The target was the major cold shock protein.

Target sequence: MVQGTVKWFNAEKGFGFIAQENGPDVFAHFSEIQSNSFKSLEEGQKVTFEVEQGQRGLQATNITKIG

Starting antibody Fv, numbered sequentially along each chain: VH: QVQLQESGPGLVKPSETLSLTCTVSGGSVSNERSLHGWIRQPPGKGLEWIGSIFSNGYSFYNPSLKSRVTISVDTSKNQFSLKMNSMTAADTAVYYCAREDNERAPGSGTVESLGFNYWGQGTLVTVSS VL: QSALTQPPSVSGAPGQRVAISCTGSSADGAIWGAVHWYQQLPRTAPKLLIYGNSKRASGVPDRFSGSQSGTSASLVITGLQPEDEADYFCQSTEIILNADVFGTGTKVTVL

All structures, and the effect of every change, were inferred from computational predictions rather than measured.

## Design 1: heavy 59

Changing heavy Ser59 to Thr in CDR-H2 was expected to neither help nor hurt. Serine had only grazed target Arg56, whereas threonine formed a backbone-to-backbone hydrogen bond with it. The added bond brought no evident benefit, and the starting design remained the parent sequence.

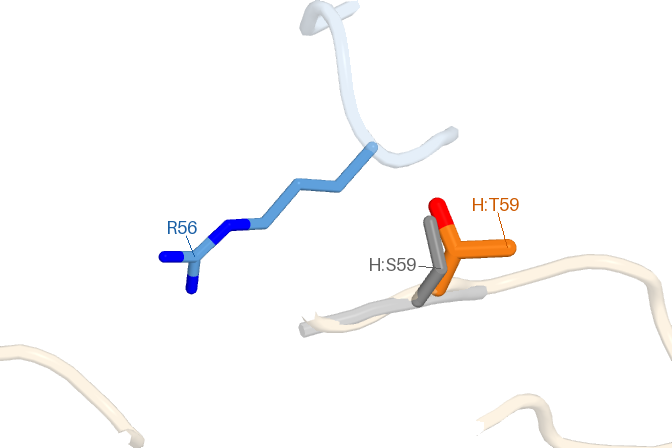
Heavy Ser59 to Thr beside target Arg56, with the old side chain gray, the new one orange and the target blue. The close-ups each come from a single predicted structure, whose polar contacts are dashed; the text counts only contacts that most of the models share.

## Design 2: heavy 32 and 56

With heavy Glu32 to Asp in CDR-H1 and heavy Asn56 to Thr in CDR-H2, the antibody was predicted to bind more tightly. The shorter aspartate kept the salt bridge to target Lys7, gained a backbone hydrogen bond to target Trp8 and no longer lay close to target Asp25. Threonine rested on target Phe17, as asparagine had. Relief of repulsion between the two acids was a plausible cause, although neither change was tested alone. Both entered the parent sequence.

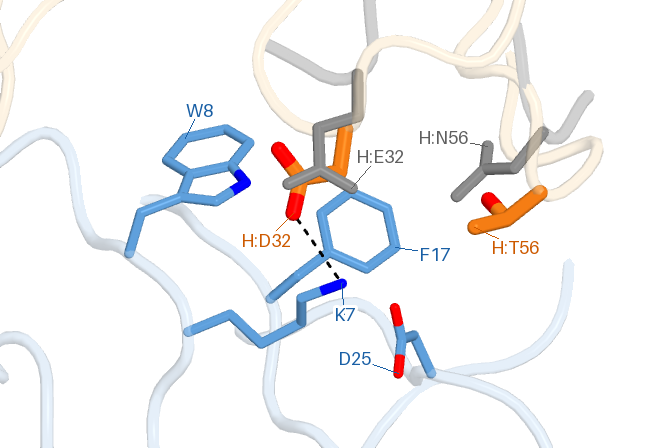
Heavy Glu32 to Asp and Asn56 to Thr, with target Lys7, Trp8, Phe17 and Asp25.

## Design 3: heavy 59 and 109

Pairing heavy Ser59 to Thr with heavy Gly109 to Lys in CDR-H3 left predicted binding about the same. Serine by now made the backbone bond to target Arg56 itself, so threonine added nothing. Lysine preserved glycine's backbone bond to target Glu43 and lay against target Glu42 without forming a salt bridge. Neither change was kept.

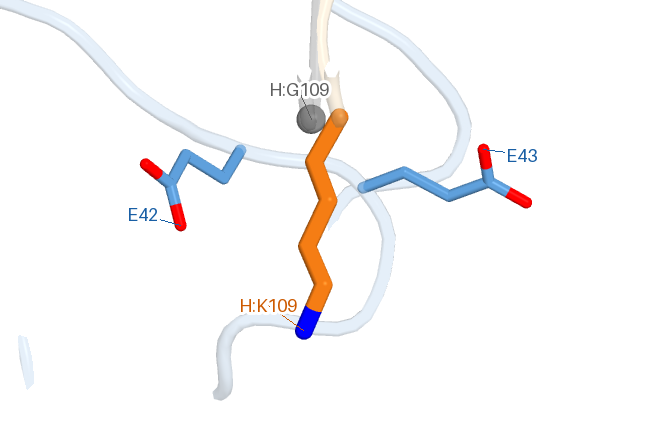
Heavy Gly109 to Lys beside target Glu42 and Glu43.

## Design 4: heavy 32 and 111

Heavy Asp32 to Glu, together with heavy Val111 to Tyr in CDR-H3, was expected to make little difference. Glutamate again approached the like charge of target Asp25. Tyrosine retained valine's contacts with target Trp8 and Phe9, but exchanged packing on target Asn10 for packing and a hydrogen bond with target Glu43. A gain may have offset a loss, and the parent sequence stood.

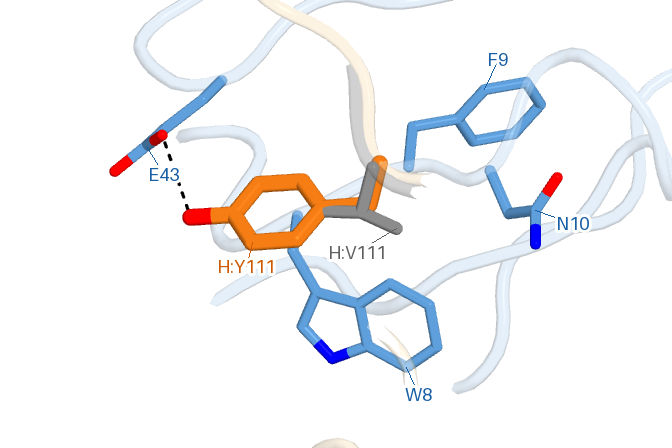
Heavy Val111 to Tyr among target Trp8, Phe9, Asn10 and Glu43.

## Design 5: heavy 54 and light 98

The combination of heavy Phe54 to Thr in CDR-H2 and light Asn98 to Leu in CDR-L3 was expected to be a much weaker binder. Phenylalanine had contacted target Trp8, Phe15, Phe17 and Phe27, of which the small threonine reached only Phe17. Leucine packed against target Phe15, Phe27 and His29, where asparagine had made little contact. Uncovering the aromatic patch seemed the likelier cause, and the pair was discarded.

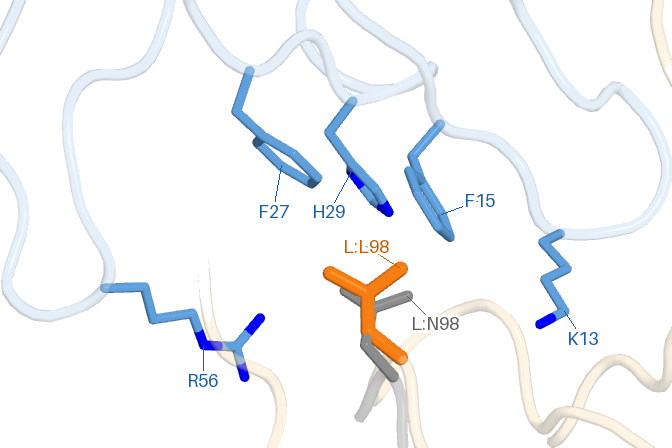
Light Asn98 to Leu, with target Lys13, Phe15, Phe27, His29 and Arg56.

## Design 6: heavy 58 and light 95

Changing heavy Tyr58 to Glu in CDR-H2 and light Ile95 to His in CDR-L3 was expected to hurt greatly. Tyrosine had lain against target Phe27, Arg56, Gly57 and Leu58 and hydrogen-bonded to target Gln59. Glutamate gained a salt bridge to that arginine but lost the last three partners. Histidine kept isoleucine's contact with target Lys13 and added target Glu12. The new polar contacts apparently could not replace the ring's broad coverage, and neither change was retained.

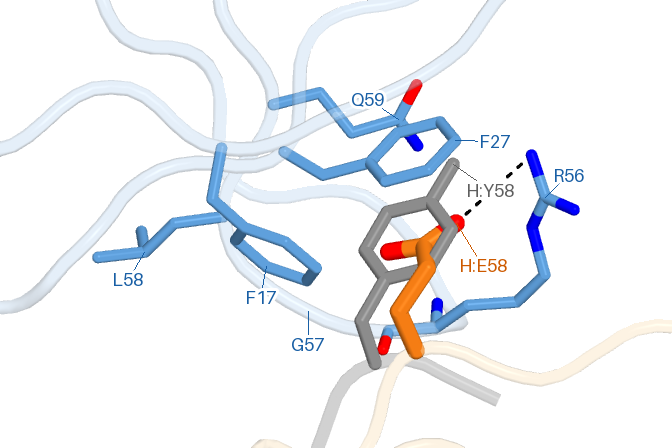
Heavy Tyr58 to Glu, with target Phe17, Phe27 and Arg56 through Gln59.

## Design 7: heavy 57 and 58

A design carrying heavy Gly57 to Ala and heavy Tyr58 to Gln was predicted to bind far more weakly. Alanine, like glycine, only brushed target Arg56. Glutamine held on to target Phe27 and Arg56 but gave up target Gly57, Leu58 and Gln59. Both changes were dropped. Two large losses now shared the removal of tyrosine, which implicated it without isolating it.

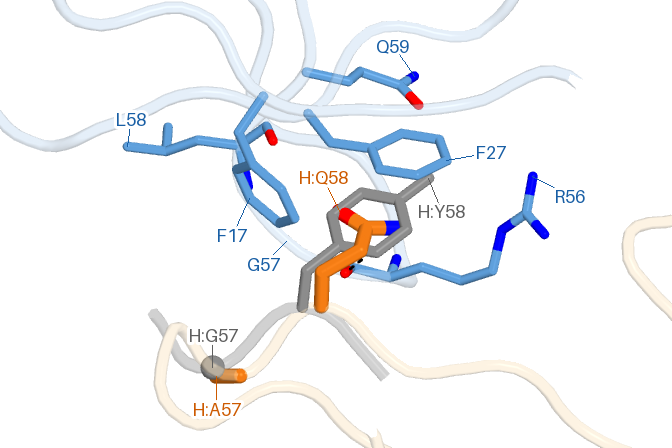
Heavy Gly57 to Ala and Tyr58 to Gln, with target Phe17, Phe27 and Arg56 through Gln59.

## Design 8: heavy 110

On its own, heavy Thr110 to Met in CDR-H3 was expected to hurt. Threonine had sat against target Ala11, while the longer methionine lay on target Glu42 instead. Light Ala34 also lost its backbone hydrogen bond to target Glu12. These losses may have outweighed the new contact, and threonine stayed.

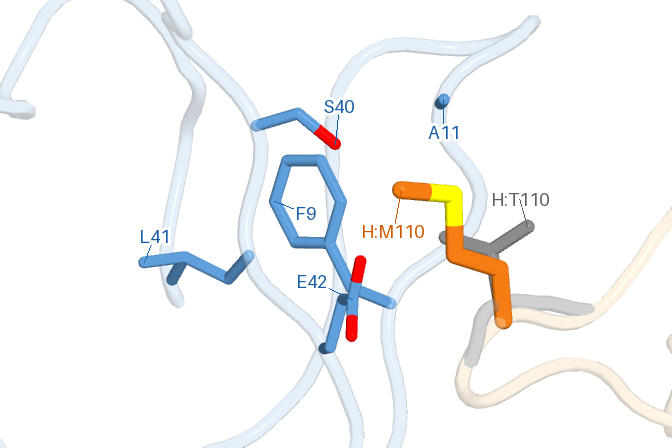
Heavy Thr110 to Met near target Phe9, Ala11, Ser40, Leu41 and Glu42.

## Design 9: light 34

Light Ala34 to Pro in CDR-L1 yielded what was expected to be a stronger binder. Alanine's backbone hydrogen bond to target Glu12 gave way to packing by the proline ring, and light Ile95 gained a backbone bond to target His29. Proline restricts the backbone and may have steadied a favorable loop shape, even though heavy Glu112 now lay near the like charge of target Glu12. The change joined the parent sequence.

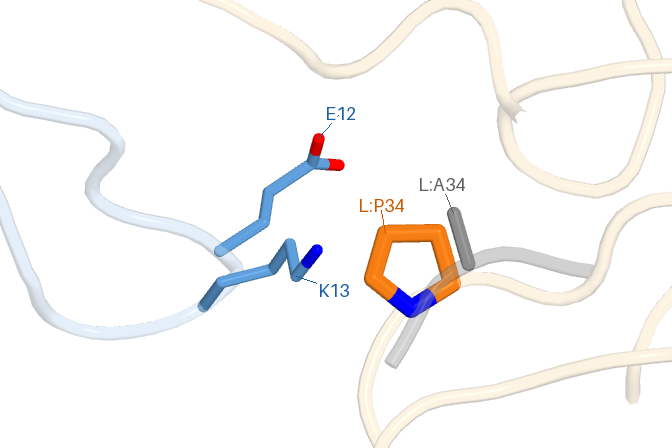
Light Ala34 to Pro beside target Glu12 and Lys13.

## Design 10: heavy 56 and 60

Heavy Thr56 to Tyr and heavy Phe60 to Gln, both in CDR-H2, were together expected to hurt. Tyrosine kept the contact with target Phe17, reached target Asp25 and hydrogen-bonded to target Trp8. Glutamine, however, lost phenylalanine's packing on target Phe27 and Arg56. Removing another ring from the aromatic face may have cost more than tyrosine supplied, and neither was adopted.

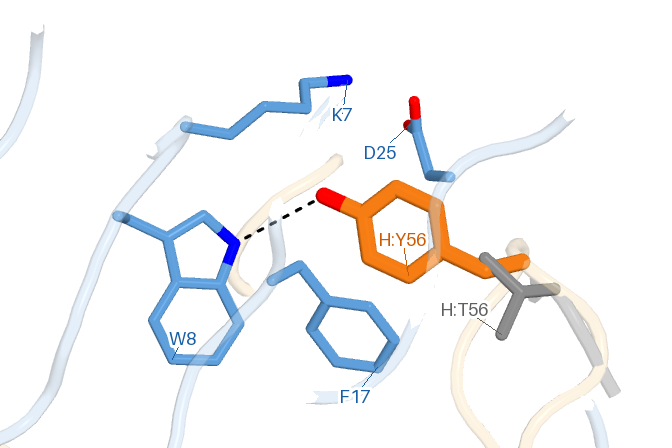
Heavy Thr56 to Tyr, with target Lys7, Trp8, Phe17 and Asp25.

## Design 11: heavy 32 and light 100

With heavy Asp32 to Leu and light Asp100 to Glu in CDR-L3, the antibody was predicted to bind about as tightly as before. Leucine traded aspartate's salt bridge and backbone bond for packing on target Lys7, Phe17 and Asp25. The longer glutamate formed a salt bridge to target Lys13, which light Asp100 had scarcely reached. The exchanges may have balanced, and the parent sequence was unchanged.

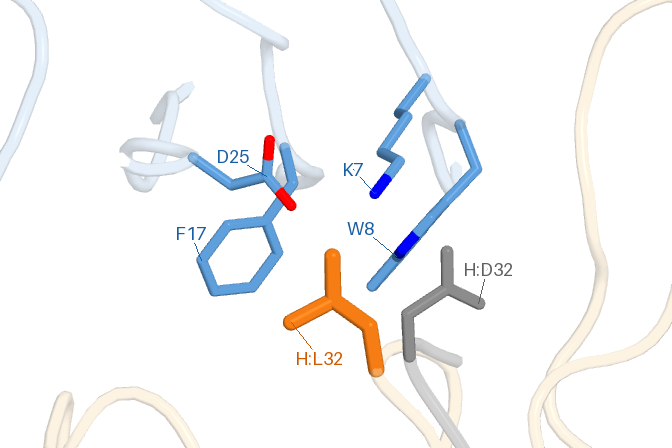
Heavy Asp32 to Leu among target Lys7, Trp8, Phe17 and Asp25.

## Design 12: heavy 32 and 112

Little effect was expected from heavy Asp32 to Pro combined with heavy Glu112 to Gln in CDR-H3. Proline lost the salt bridge to target Lys7 but packed against it and kept the backbone bond to target Trp8. Glutamine removed the like charge near target Glu12. Giving up one attraction and one repulsion may have cancelled out, and neither change was carried forward.

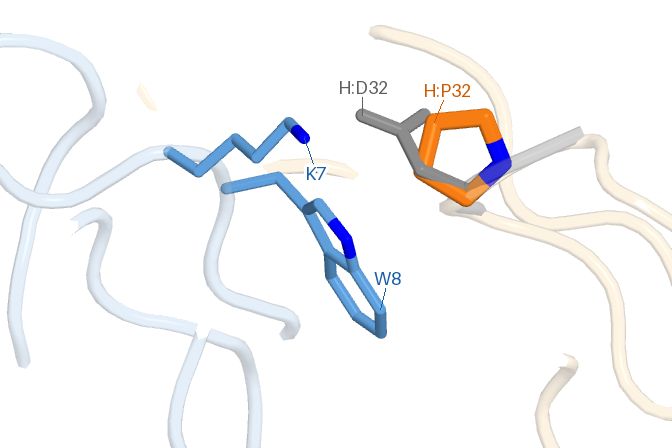
Heavy Asp32 to Pro beside target Lys7 and Trp8.

## Design 13: heavy 56 and 59

Heavy Thr56 to Arg with heavy Ser59 to Val gave a design predicted to bind more weakly. Valine preserved the backbone bond to target Arg56, but the new arginine left target Phe17 and found no stable partner. Nearby, heavy Arg33 came off target Trp8, heavy Phe54 came off target Phe15, and heavy Tyr58 lost its bond to target Gln59. The long, charged side chain may have unsettled its neighbors. The pair was set aside.

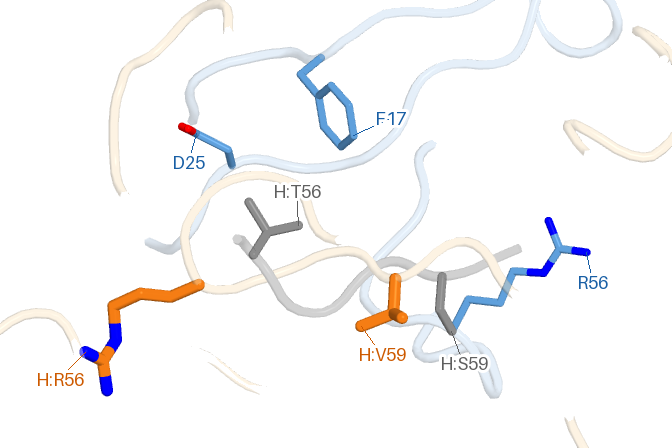
Heavy Thr56 to Arg and Ser59 to Val, with target Phe17, Asp25 and Arg56.

## Design 14: light 98 and 99

Light Asn98 to Leu and light Ala99 to Val, adjacent in CDR-L3, were expected to help. Leucine settled against target Phe15, Phe27, His29 and Arg56, which asparagine had only skimmed. Neither residue at light 99 made a lasting target contact, so hydrophobic packing by leucine was the likelier explanation, although valine could have acted indirectly. Both entered the parent sequence. The result also pointed to the removal of heavy Phe54 as the liability in design 5.

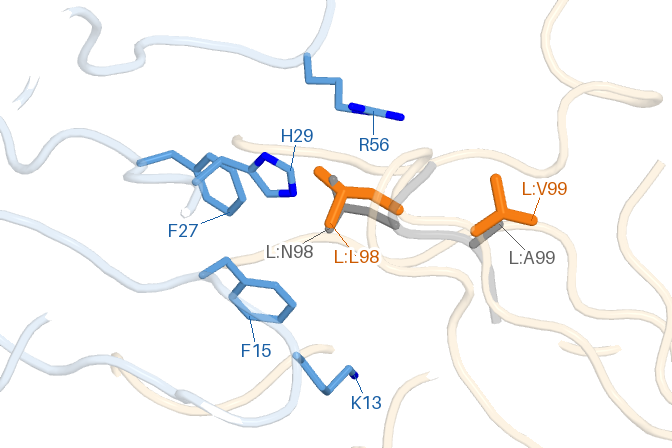
Light Asn98 to Leu and Ala99 to Val, with target Lys13, Phe15, Phe27, His29 and Arg56.

## Design 15: heavy 56 and light 93

Heavy Thr56 to Ser and light Thr93 to Ser in CDR-L3 were predicted to be roughly neutral. Each removed a methyl group, loosening the packing on target Phe17 and Lys13, respectively, and the hydrogen bond from light 93 to that lysine disappeared. These particular contacts thus appeared to matter little, but both threonines were retained.

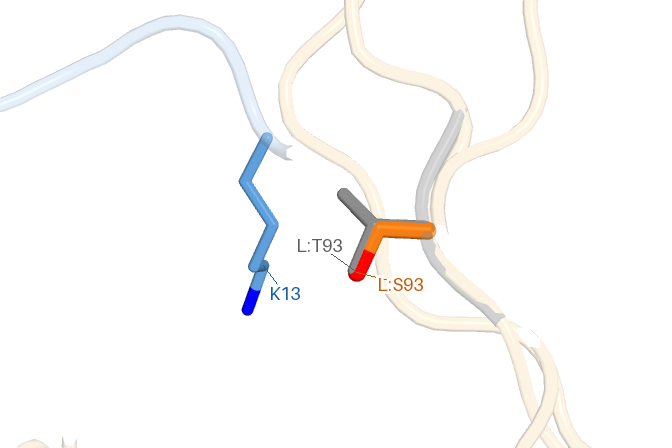
Light Thr93 to Ser beside target Lys13.

## Design 16: heavy 110

Changing heavy Thr110 to Trp was expected to leave binding much as it was. Tryptophan kept the contact with target Ala11, spread onto target Phe38 and Glu42, and hydrogen-bonded to target Ser40 and the backbone of target Leu41. Retaining the alanine contact may have distinguished it from methionine, but the contacts did not explain why the additions brought no gain. It was not adopted.

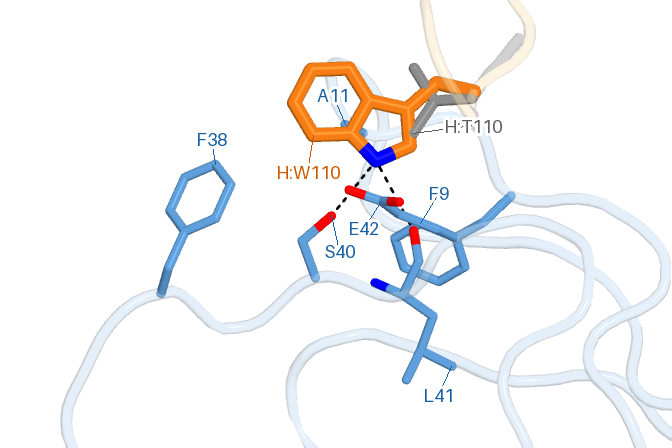
Heavy Thr110 to Trp, with target Ala11, Phe38, Ser40, Leu41 and Glu42.

## Design 17: light 34 and 96

The design with light Pro34 to Lys and light Ile96 to Asn in CDR-L3 was expected to be a weaker binder. Lysine lay against target Glu12, as proline had, but formed no salt bridge despite its opposite charge. Asparagine lost isoleucine's hydrophobic contact with target Phe30. Either this loss or a more flexible CDR-L1 could have been responsible, and the parent sequence was kept.

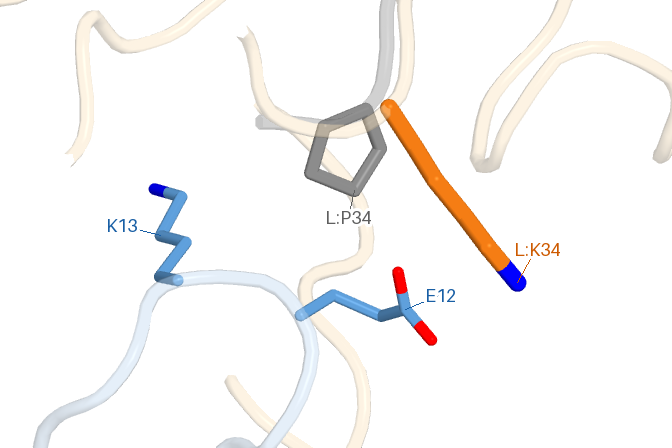
Light Pro34 to Lys beside target Glu12 and Lys13.

## Design 18: light 34 and 98

After the changes light Pro34 to Ala and light Leu98 to Asn, the antibody was predicted to bind more weakly. Alanine hardly reached target Glu12, and asparagine offered a hydrogen bond to target Arg56 in place of leucine's broad packing. Light Val99 was still present, so it evidently could not sustain the earlier gains alone. Neither reversion was kept.

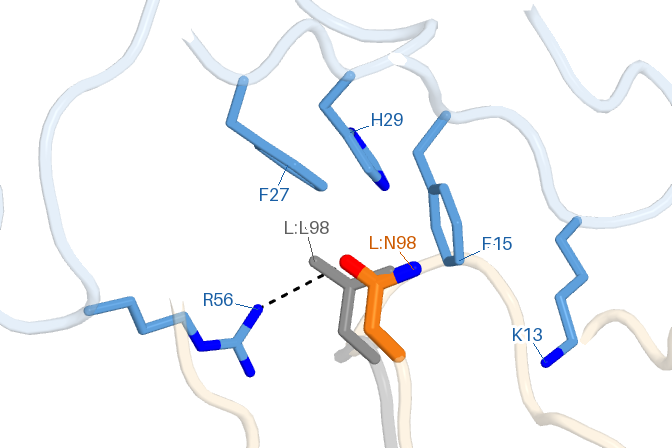
Light Leu98 to Asn, with target Lys13, Phe15, Phe27, His29 and Arg56.

## The final design and the target's preferences

Design 14 was the best overall and was predicted to bind far more tightly than the starting antibody. It carried heavy Glu32 to Asp and Asn56 to Thr, with light Ala34 to Pro, Asn98 to Leu and Ala99 to Val, and its interface was modelled with confidence.

Final sequence: VH: QVQLQESGPGLVKPSETLSLTCTVSGGSVSNDRSLHGWIRQPPGKGLEWIGSIFSTGYSFYNPSLKSRVTISVDTSKNQFSLKMNSMTAADTAVYYCAREDNERAPGSGTVESLGFNYWGQGTLVTVSS VL: QSALTQPPSVSGAPGQRVAISCTGSSADGAIWGPVHWYQQLPRTAPKLLIYGNSKRASGVPDRFSGSQSGTSASLVITGLQPEDEADYFCQSTEIILLVDVFGTGTKVTVL

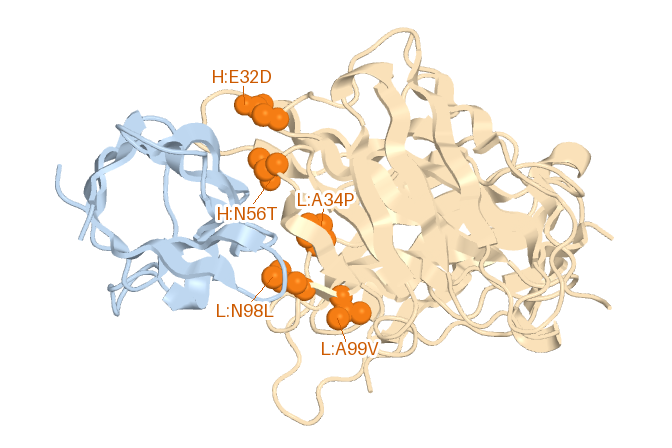
The final complex, with the target pale blue, the binder pale orange and side chains that differ from the start as orange spheres.

Above all, the predictions favored aromatic and hydrophobic coverage of target Trp8, Phe15, Phe17 and Phe27. Heavy Phe54, Tyr58 and Phe60 and light Leu98 supplied much of it, with the tyrosine also spanning target Arg56 through Gln59. Around this core, they favored proline at light 34, the only gain traced to a single change, and a short acid at heavy 32 paired with a small residue at heavy 56. Heavy 32 also tolerated leucine or proline alongside other changes. Salt bridges from heavy Glu100 to target Lys13 and heavy Arg104 to target Glu43 were present but untested.

The predictions disfavored designs that put polar, nonaromatic residues at heavy 54, 58 or 60, arginine at heavy 56, or lysine at light 34 with asparagine at light 96, although all this evidence came from paired changes. Methionine at heavy 110 was disfavored on its own. Extra contacts at the rim often brought no predicted benefit, and did not make up for uncovering the aromatic face.